Biochemist: The target is a PRC-barrel domain-containing protein from Novosphingobium.

Target sequence: MTEVSPAAPTLVEAETSGLKVRSRDGDTLGHVKALMVDKRSGQATFAVLSLGGFLGFNKSFYPVPFGVLGYDPAGDDYIVTIDRRVLEGGPSWASNAPDFNQAYADRVSSYYGTVPTQIA

Starting minibinder: SEEERKSKLRFRFRDQDDGSKTKVRELDLAKASDAEIDAFLDRLARELGVSPRVLARMLFVVARQRLLAAASRRLRRAIRRFLRRVDAAERRHQ

This is the structural model for those sequences.
Amino acid sequence: MTEVSPAAPTLVEAETSGLKVRSRDGDTLGHVKALMVDKRSGQATFAVLSLGGFLGFNKSFYPVPFGVLGYDPAGDDYIVTIDRRVLEGGPSWASNAPDFNQAYADRVSSYYGTVPTQIA
Amino acid sequence: SEEERKSKLRFRFRDQDDGSKTKVRELDLAKASDAEIDAFLDRLARELGVSPRVLARMLFVVARQRLLAAASRRLRRAIRRFLRRVDAAERRHQ
């Protein structure tokens, strides 16, 4: 395996209260475990969702581009704006978080059909 | 508990000096004094290697999450104190 010279990651994982995450149909899927914040801009670019043990998800954590979530002020929670089956098949892990570098961020963005986040 | 989670901050990031290591920095806003919160922000800015304004933006993003209202107010006040200290220091260098 050829190791690429590591660059300092620009994303910071910020764990907070973990708002609930619901499907478009209203079913609770889990909660936000963390936001990935780009330390160059200070903006949230991805969310890491904790979905394990809810509604049959096979892995524990599912990163999504932040724009996939819509905030619902009535419920003070997030709604996943895509079909849950797309989410079920997405990049995910059980216990050992990946290195959230540019390649991984690009993989997540490409899966969800979004413009890759520039980590410059 | 849910209330404890609603008052805690936790950041996970790569160590700038040893990229193979992950640092975790945590603060309980319900239990910390204002001085402890201010020191936490100073340390976080240094360890992340970000400008004060970027750190403030990151922290305001976090403060908009589902924190207990009192914890959110304390965090916002601490961010404003931090920026005032930075502004004062910049004026002394001019």

Structural biologist: All the structures and outcomes here reflect how a prediction model sees the interface, and none is a laboratory measurement.

Biochemist: Round 1 changes the binder by V50→L/V61→I. How does it fare?

Structural biologist: It is a poorer predicted binder, so the starting design remains the parent. Loop residue 50 rests against target K39 either way. In helix 3, the larger I61 reaches target Q43 and A44, but binder M58 loses target G42. The added bulk may disturb the helix's fit, though neither mutation is isolated.

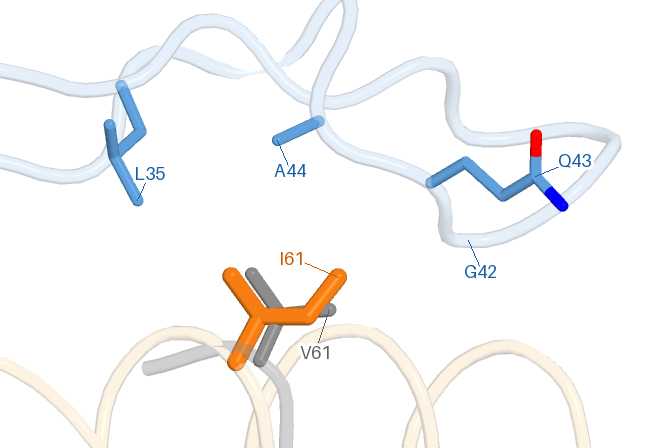
V61→I near target L35, G42, Q43 and A44, with the old side chain gray, the new one orange and target residues blue. Throughout, dashed lines are the polar contacts of just the one model drawn; the discussion ignores those that don't recur across predictions.

Biochemist: What about V54→Q, in helix 3?

Structural biologist: It is predicted to strengthen binding and becomes the parent. Valine touches target K39 and R40, while glutamine keeps only R40, and binder R57 and M58 lose target G42. A polar side chain may suit this charged loop, but the contacts don't explain the gain.

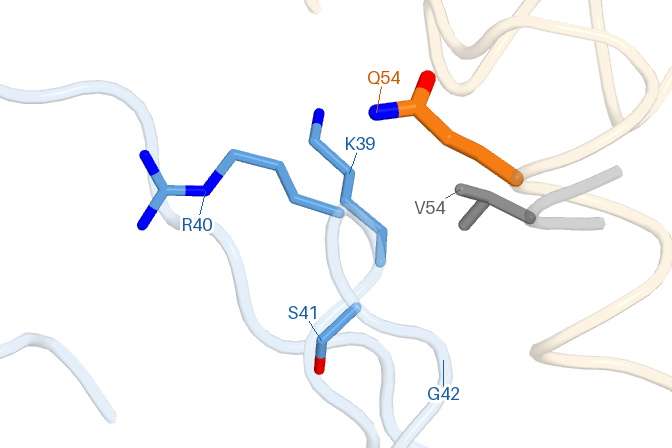
V54→Q beside target K39, R40, S41 and G42.

Biochemist: Round 3 makes two loop mutations, V50→W/R66→N.

Structural biologist: The calculation strongly disfavors them, and the complex can no longer be placed reliably. In the parent, V50 meets target K39, while R66 touches target L19, forms a salt bridge with D76 and hydrogen-bonds through its backbone to S17. Tryptophan could be too bulky, or asparagine too short and polar.

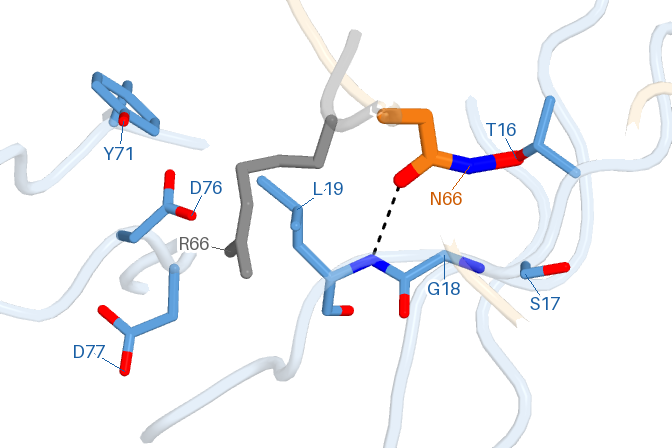
R66→N near target S17, L19 and D76.

Biochemist: And F13→L, in strand 1?

Structural biologist: That is predicted to be severely damaging, leaving no trustworthy binding arrangement. F13 lies against target V12. Leucine is also hydrophobic, so I infer that the ring's size or shape matters, perhaps for supporting the binder's own strand too.

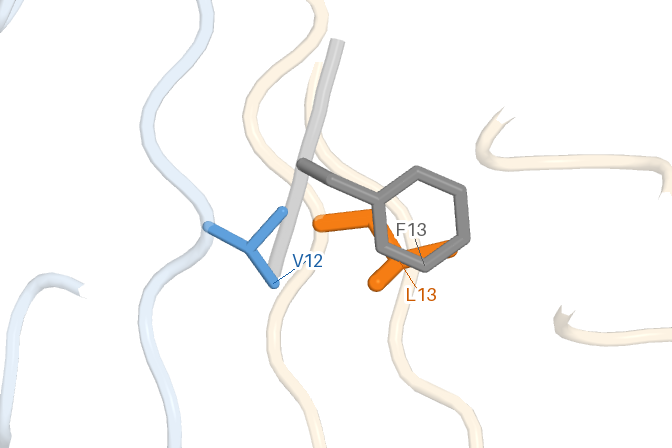
F13→L beside target V12.

Biochemist: Round 5 is R10→N/L48→Y, in strand 1 and helix 2.

Structural biologist: This is a far poorer predicted binder, again without a dependable placement. The parent's R10 pairs backbone to backbone with target E15, and L48 touches target V12 and K39. Asparagine favors strands less, and tyrosine may crowd the leucine's site; either could be responsible.

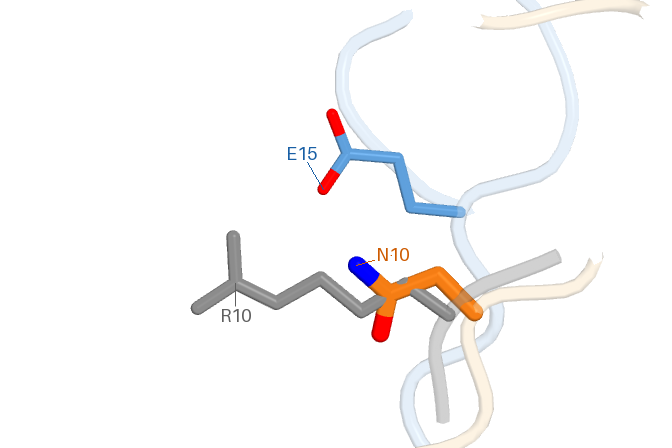
R10→N near target E15, with the variant laid onto the earlier design's pose.

Biochemist: What comes of R10→K/R66→I?

Structural biologist: The pair is predicted to be highly advantageous and gives the new parent. K10 keeps the backbone pairing with target E15. I66 gives up arginine's contacts, including the D76 salt bridge, to nestle against target A14, T16 and L35. Binder V62 gains target A14, K8 hydrogen-bonds to T16, and R12 forms a salt bridge with E15. Covering that largely nonpolar patch plausibly helps, though the mutations share the credit.

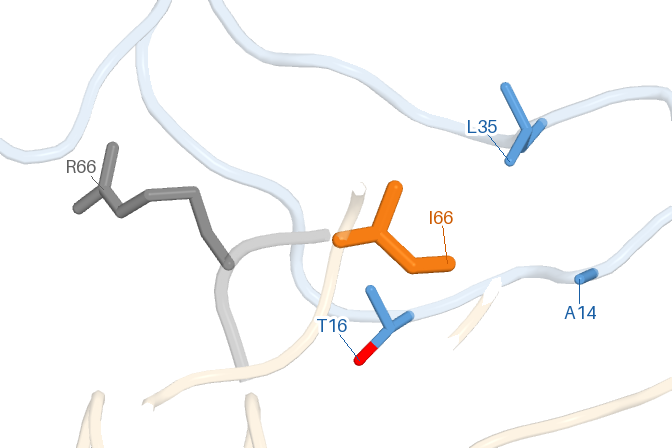
R66→I with target A14, T16 and L35, the old binder laid onto the new pose.

Biochemist: Round 7 brings F13→M/L48→N.

Structural biologist: Binding is predicted to weaken greatly. M13 touches target V12 and K39, where phenylalanine only grazes L11 and V12 in this parent. N48 keeps its backbone hydrogen bond to target K39 but loses leucine's packing against V12 and K39. Losing that hydrophobic cover, the aromatic ring, or both could explain it.

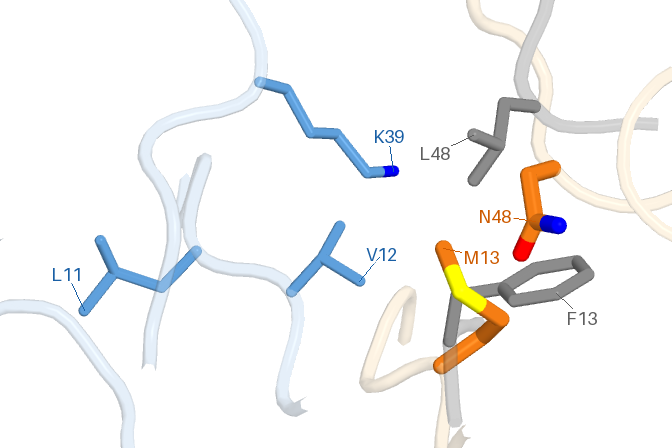
F13→M/L48→N around target L11, V12 and K39.

Biochemist: How about R12→A/V61→R?

Structural biologist: It is predicted to be very deleterious. A12 retains backbone pairing with target E13 but sheds the salt bridges to E13 and E15, along with a possible repulsion from K33. R61 hydrogen-bonds to the backbone of target S41 and touches G42 and Q43, while binder I66 loses target A14. The lost charge pairing is a plausible cost, but so is arginine's bulk at 61.

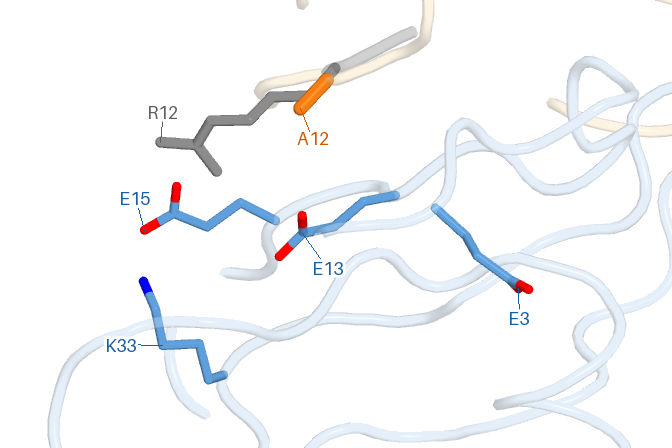
R12→A near target E13, E15 and K33.

Biochemist: Round 9 alters strand 1 with K8→T/L9→A.

Structural biologist: The calculation disfavors it. K8's backbone hydrogen bond to target T16 disappears, as does L9's light contact nearby. The binder shifts, with R12 replacing K10 as the backbone partner of target E15. The original residues may help hold the strand in register.

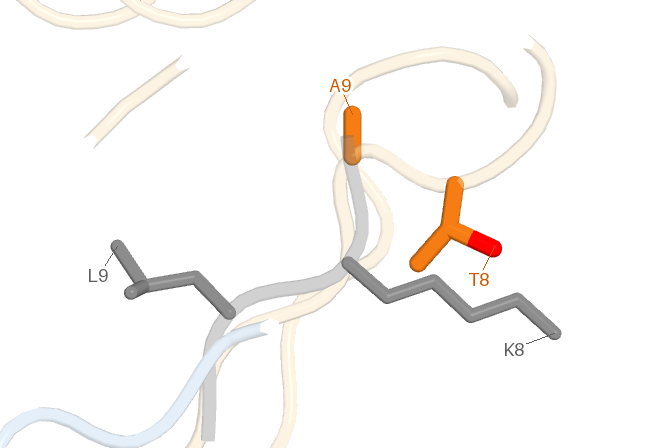
K8→T/L9→A, with the old binder laid onto the new pose and no target residue close enough to draw.

Biochemist: And L9→F alone?

Structural biologist: That makes a poorer predicted binder. The ring settles against target T16, which leucine only brushes, but binder I66 loses target A14 and L48 loses its packing against K39. Binder Q54 gains hydrogen bonds to the target's backbone, yet these apparently don't offset the disturbed packing.

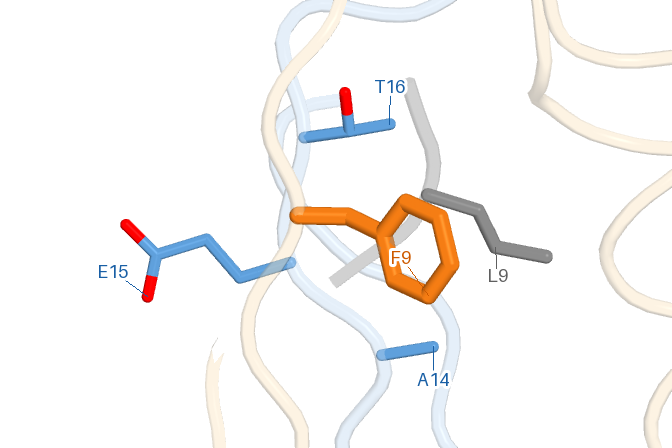
L9→F beside target A14, E15 and T16.

Biochemist: Round 11 takes V61→I by itself.

Structural biologist: It is predicted to be neutral, and the parent stays. Isoleucine reaches target Q43, where valine skims L35, G42 and A44, while binder R12 loses its salt bridge to target E15. There seems to be room for one more carbon. That casts suspicion on V50→L in round 1, although the parent differs.

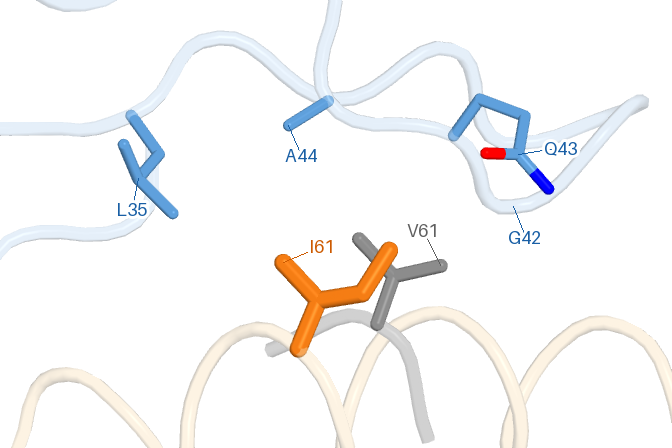
V61→I among target L35, G42, Q43 and A44.

Biochemist: What happens with Q54→V/Q65→N, both in helix 3?

Structural biologist: They are predicted to be beneficial and are carried forward. The restored V54 only skirts the target's loop from K39 to G42. N65 trades glutamine's hydrogen bonds with target Y78 for backbone pairing with L19, keeps L35 and gains V32. Binder L67 also pairs its backbone with target S17. The shorter side chain may let this segment approach more closely, though N65 isn't isolated.

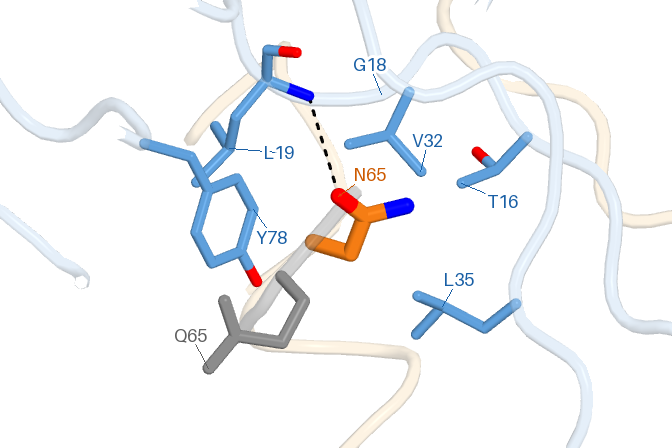
Q65→N with target L19, V32, L35 and Y78, the old binder laid onto the new pose.

Biochemist: Round 13 is K6→N/F13→V, in helix 1 and strand 1.

Structural biologist: The result is a much poorer predicted binder. N6 loses lysine's contact with target S17. V13 still touches target V12, but the binder moves, breaking the hydrogen bonds from K8 to target T16 and K10 to E15. This fits a need for the ring at 13, though N6 may contribute.

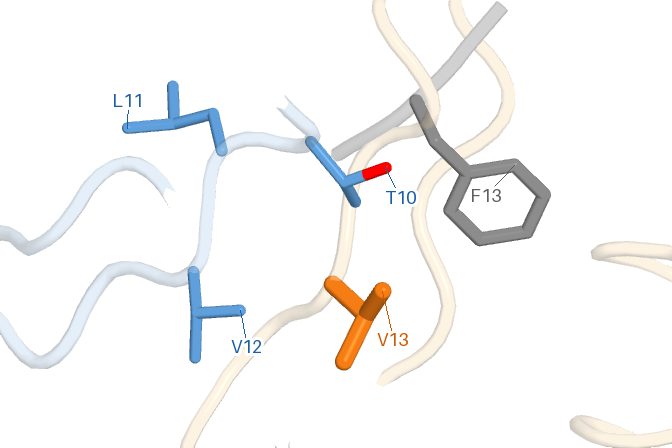
F13→V near target T10, L11 and V12, the old binder laid onto the new pose.

Biochemist: And V54→W?

Structural biologist: It is predicted to weaken binding sharply. Tryptophan makes more local contact than valine, lying against target K39 and G42 and hydrogen-bonding to K39's backbone. However, binder R57 loses its bond to target S41, N65 its pairing with L19, and F13 its contact with V12. The large ring probably pushes the helix out of position.

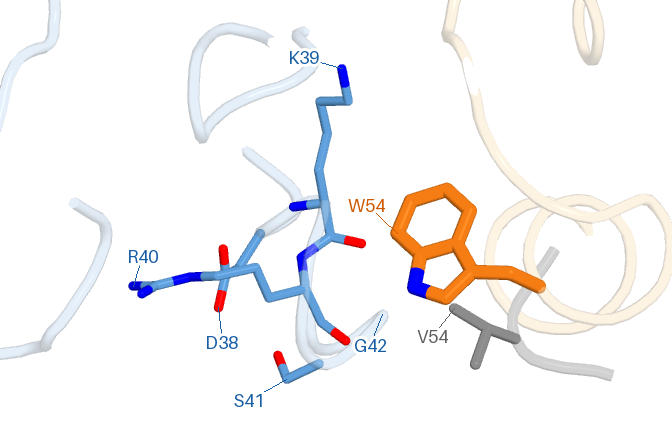
V54→W beside the target loop from D38 to G42.

Biochemist: Round 15 combines K6→F/F11→M.

Structural biologist: This pair is disfavored by the calculation. F6 touches target G18 as well as S17, and M11 preserves the contact with A14. Meanwhile binder N65 loses target L19 and V32, and L48 loses V12. Those losses may be the cost, but this round can't assign them to either mutation.

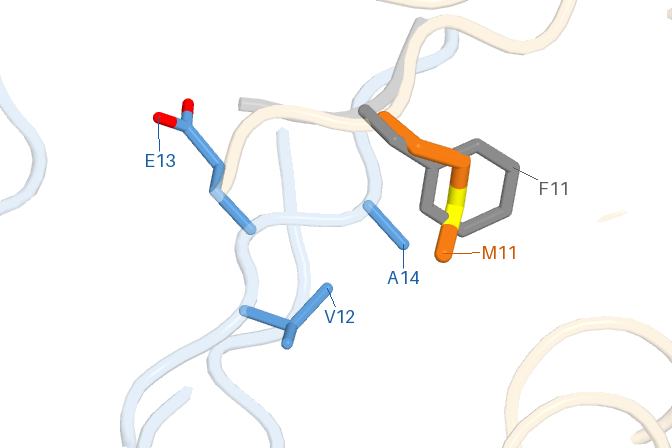
F11→M beside target V12, E13 and A14.

Biochemist: What does L9→N/R14→Y do to strand 1?

Structural biologist: It is predicted to be highly damaging. N9 has no lasting target contact, and Y14 abandons arginine's contact with target P9 and salt bridge with D99. The strand slips, so Y14 pairs with target E13 and R12 with E15. L9 and R14 may both help set the register.

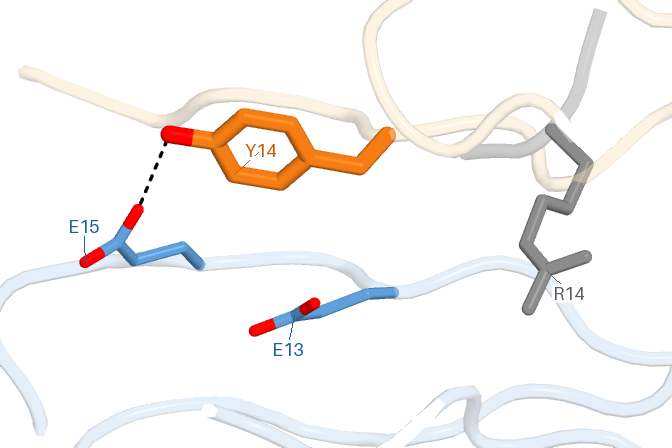
R14→Y with target E13 and E15, the old binder laid onto the new pose.

Biochemist: Round 17 is K6→R.

Structural biologist: The calculation disfavors it heavily, although the charge is unchanged. Arginine leaves target S17 for L19 and a salt bridge with D76. Binder N65 and L67 lose their backbone pairing with target L19 and S17, suggesting that arginine competes for the same stretch of target.

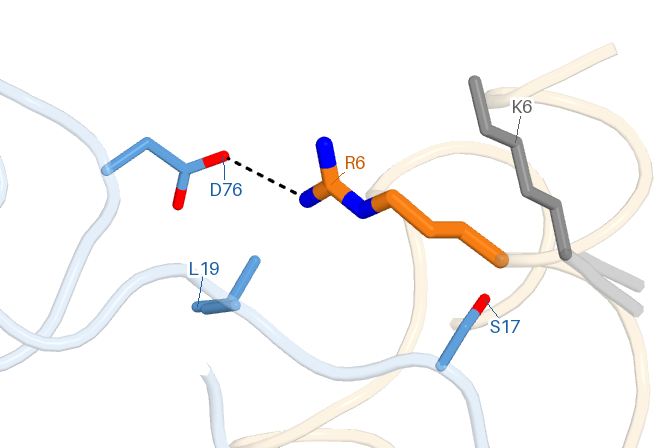
K6→R near target S17, L19 and D76.

Biochemist: And F11→M on its own?

Structural biologist: It is predicted to be tolerated, with no real gain, so the parent stays. Methionine covers target A14 as phenylalanine does; binder M58 gains target K39 while L48 loses V12. An aromatic ring seems unnecessary here, which points to K6→F as the liability in round 15.

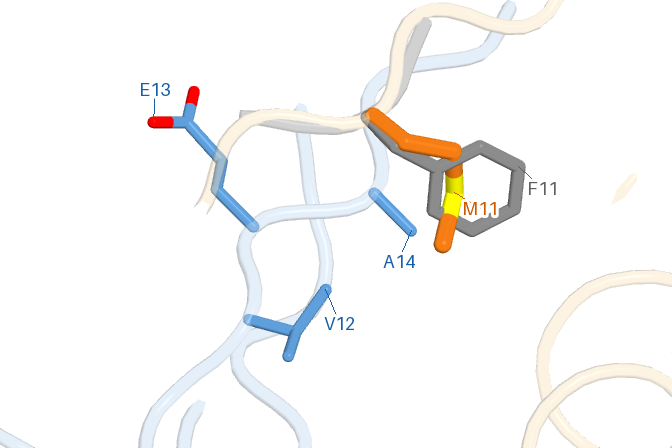
F11→M near target V12, E13 and A14.

Biochemist: Which design comes out best overall?

Structural biologist: The one from round 12, a far better predicted binder than the start, with a confidently modelled interface. Since position 54 returns to valine, its net changes are R10→K/Q65→N/R66→I.

Final sequence: SEEERKSKLKFRFRDQDDGSKTKVRELDLAKASDAEIDAFLDRLARELGVSPRVLARMLFVVARNILLAAASRRLRRAIRRFLRRVDAAERRHQ

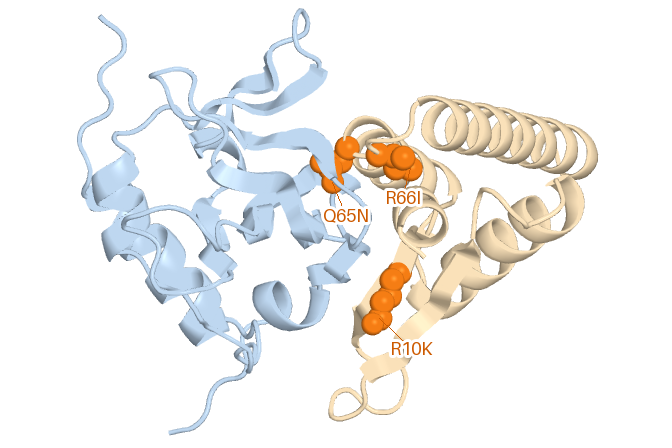
The final complex, with the target pale blue, the binder pale orange and side chains that differ from the start as orange spheres.

Biochemist: So what does this target want from a binder?

Structural biologist: The predictions favor a strand held in register, with binder K10 and R12 pairing backbones with target E15 and E13, and positive side chains at 12 and 14 meeting target E13 and D99. They favor phenylalanine at 13 and leucine at 9, while 11 accepts phenylalanine or methionine.

Hydrophobic binder residues L48, M58, V62 and I66 cover the target's surface around V12, A14, T16 and V37. Binder N65 and L67 add backbone pairing with target L19 and S17, with lysine preferred nearby at 6. Valine at 50 and R57 meet the target's loop from K39 to G42, and 61 takes valine or isoleucine.

The calculations argue against tryptophan at 54, phenylalanine at 9, bulkier residues at 6 and, less certainly, replacing L48 or enlarging V50. Above all, they disfavor gaining a local contact at the expense of backbone pairing elsewhere.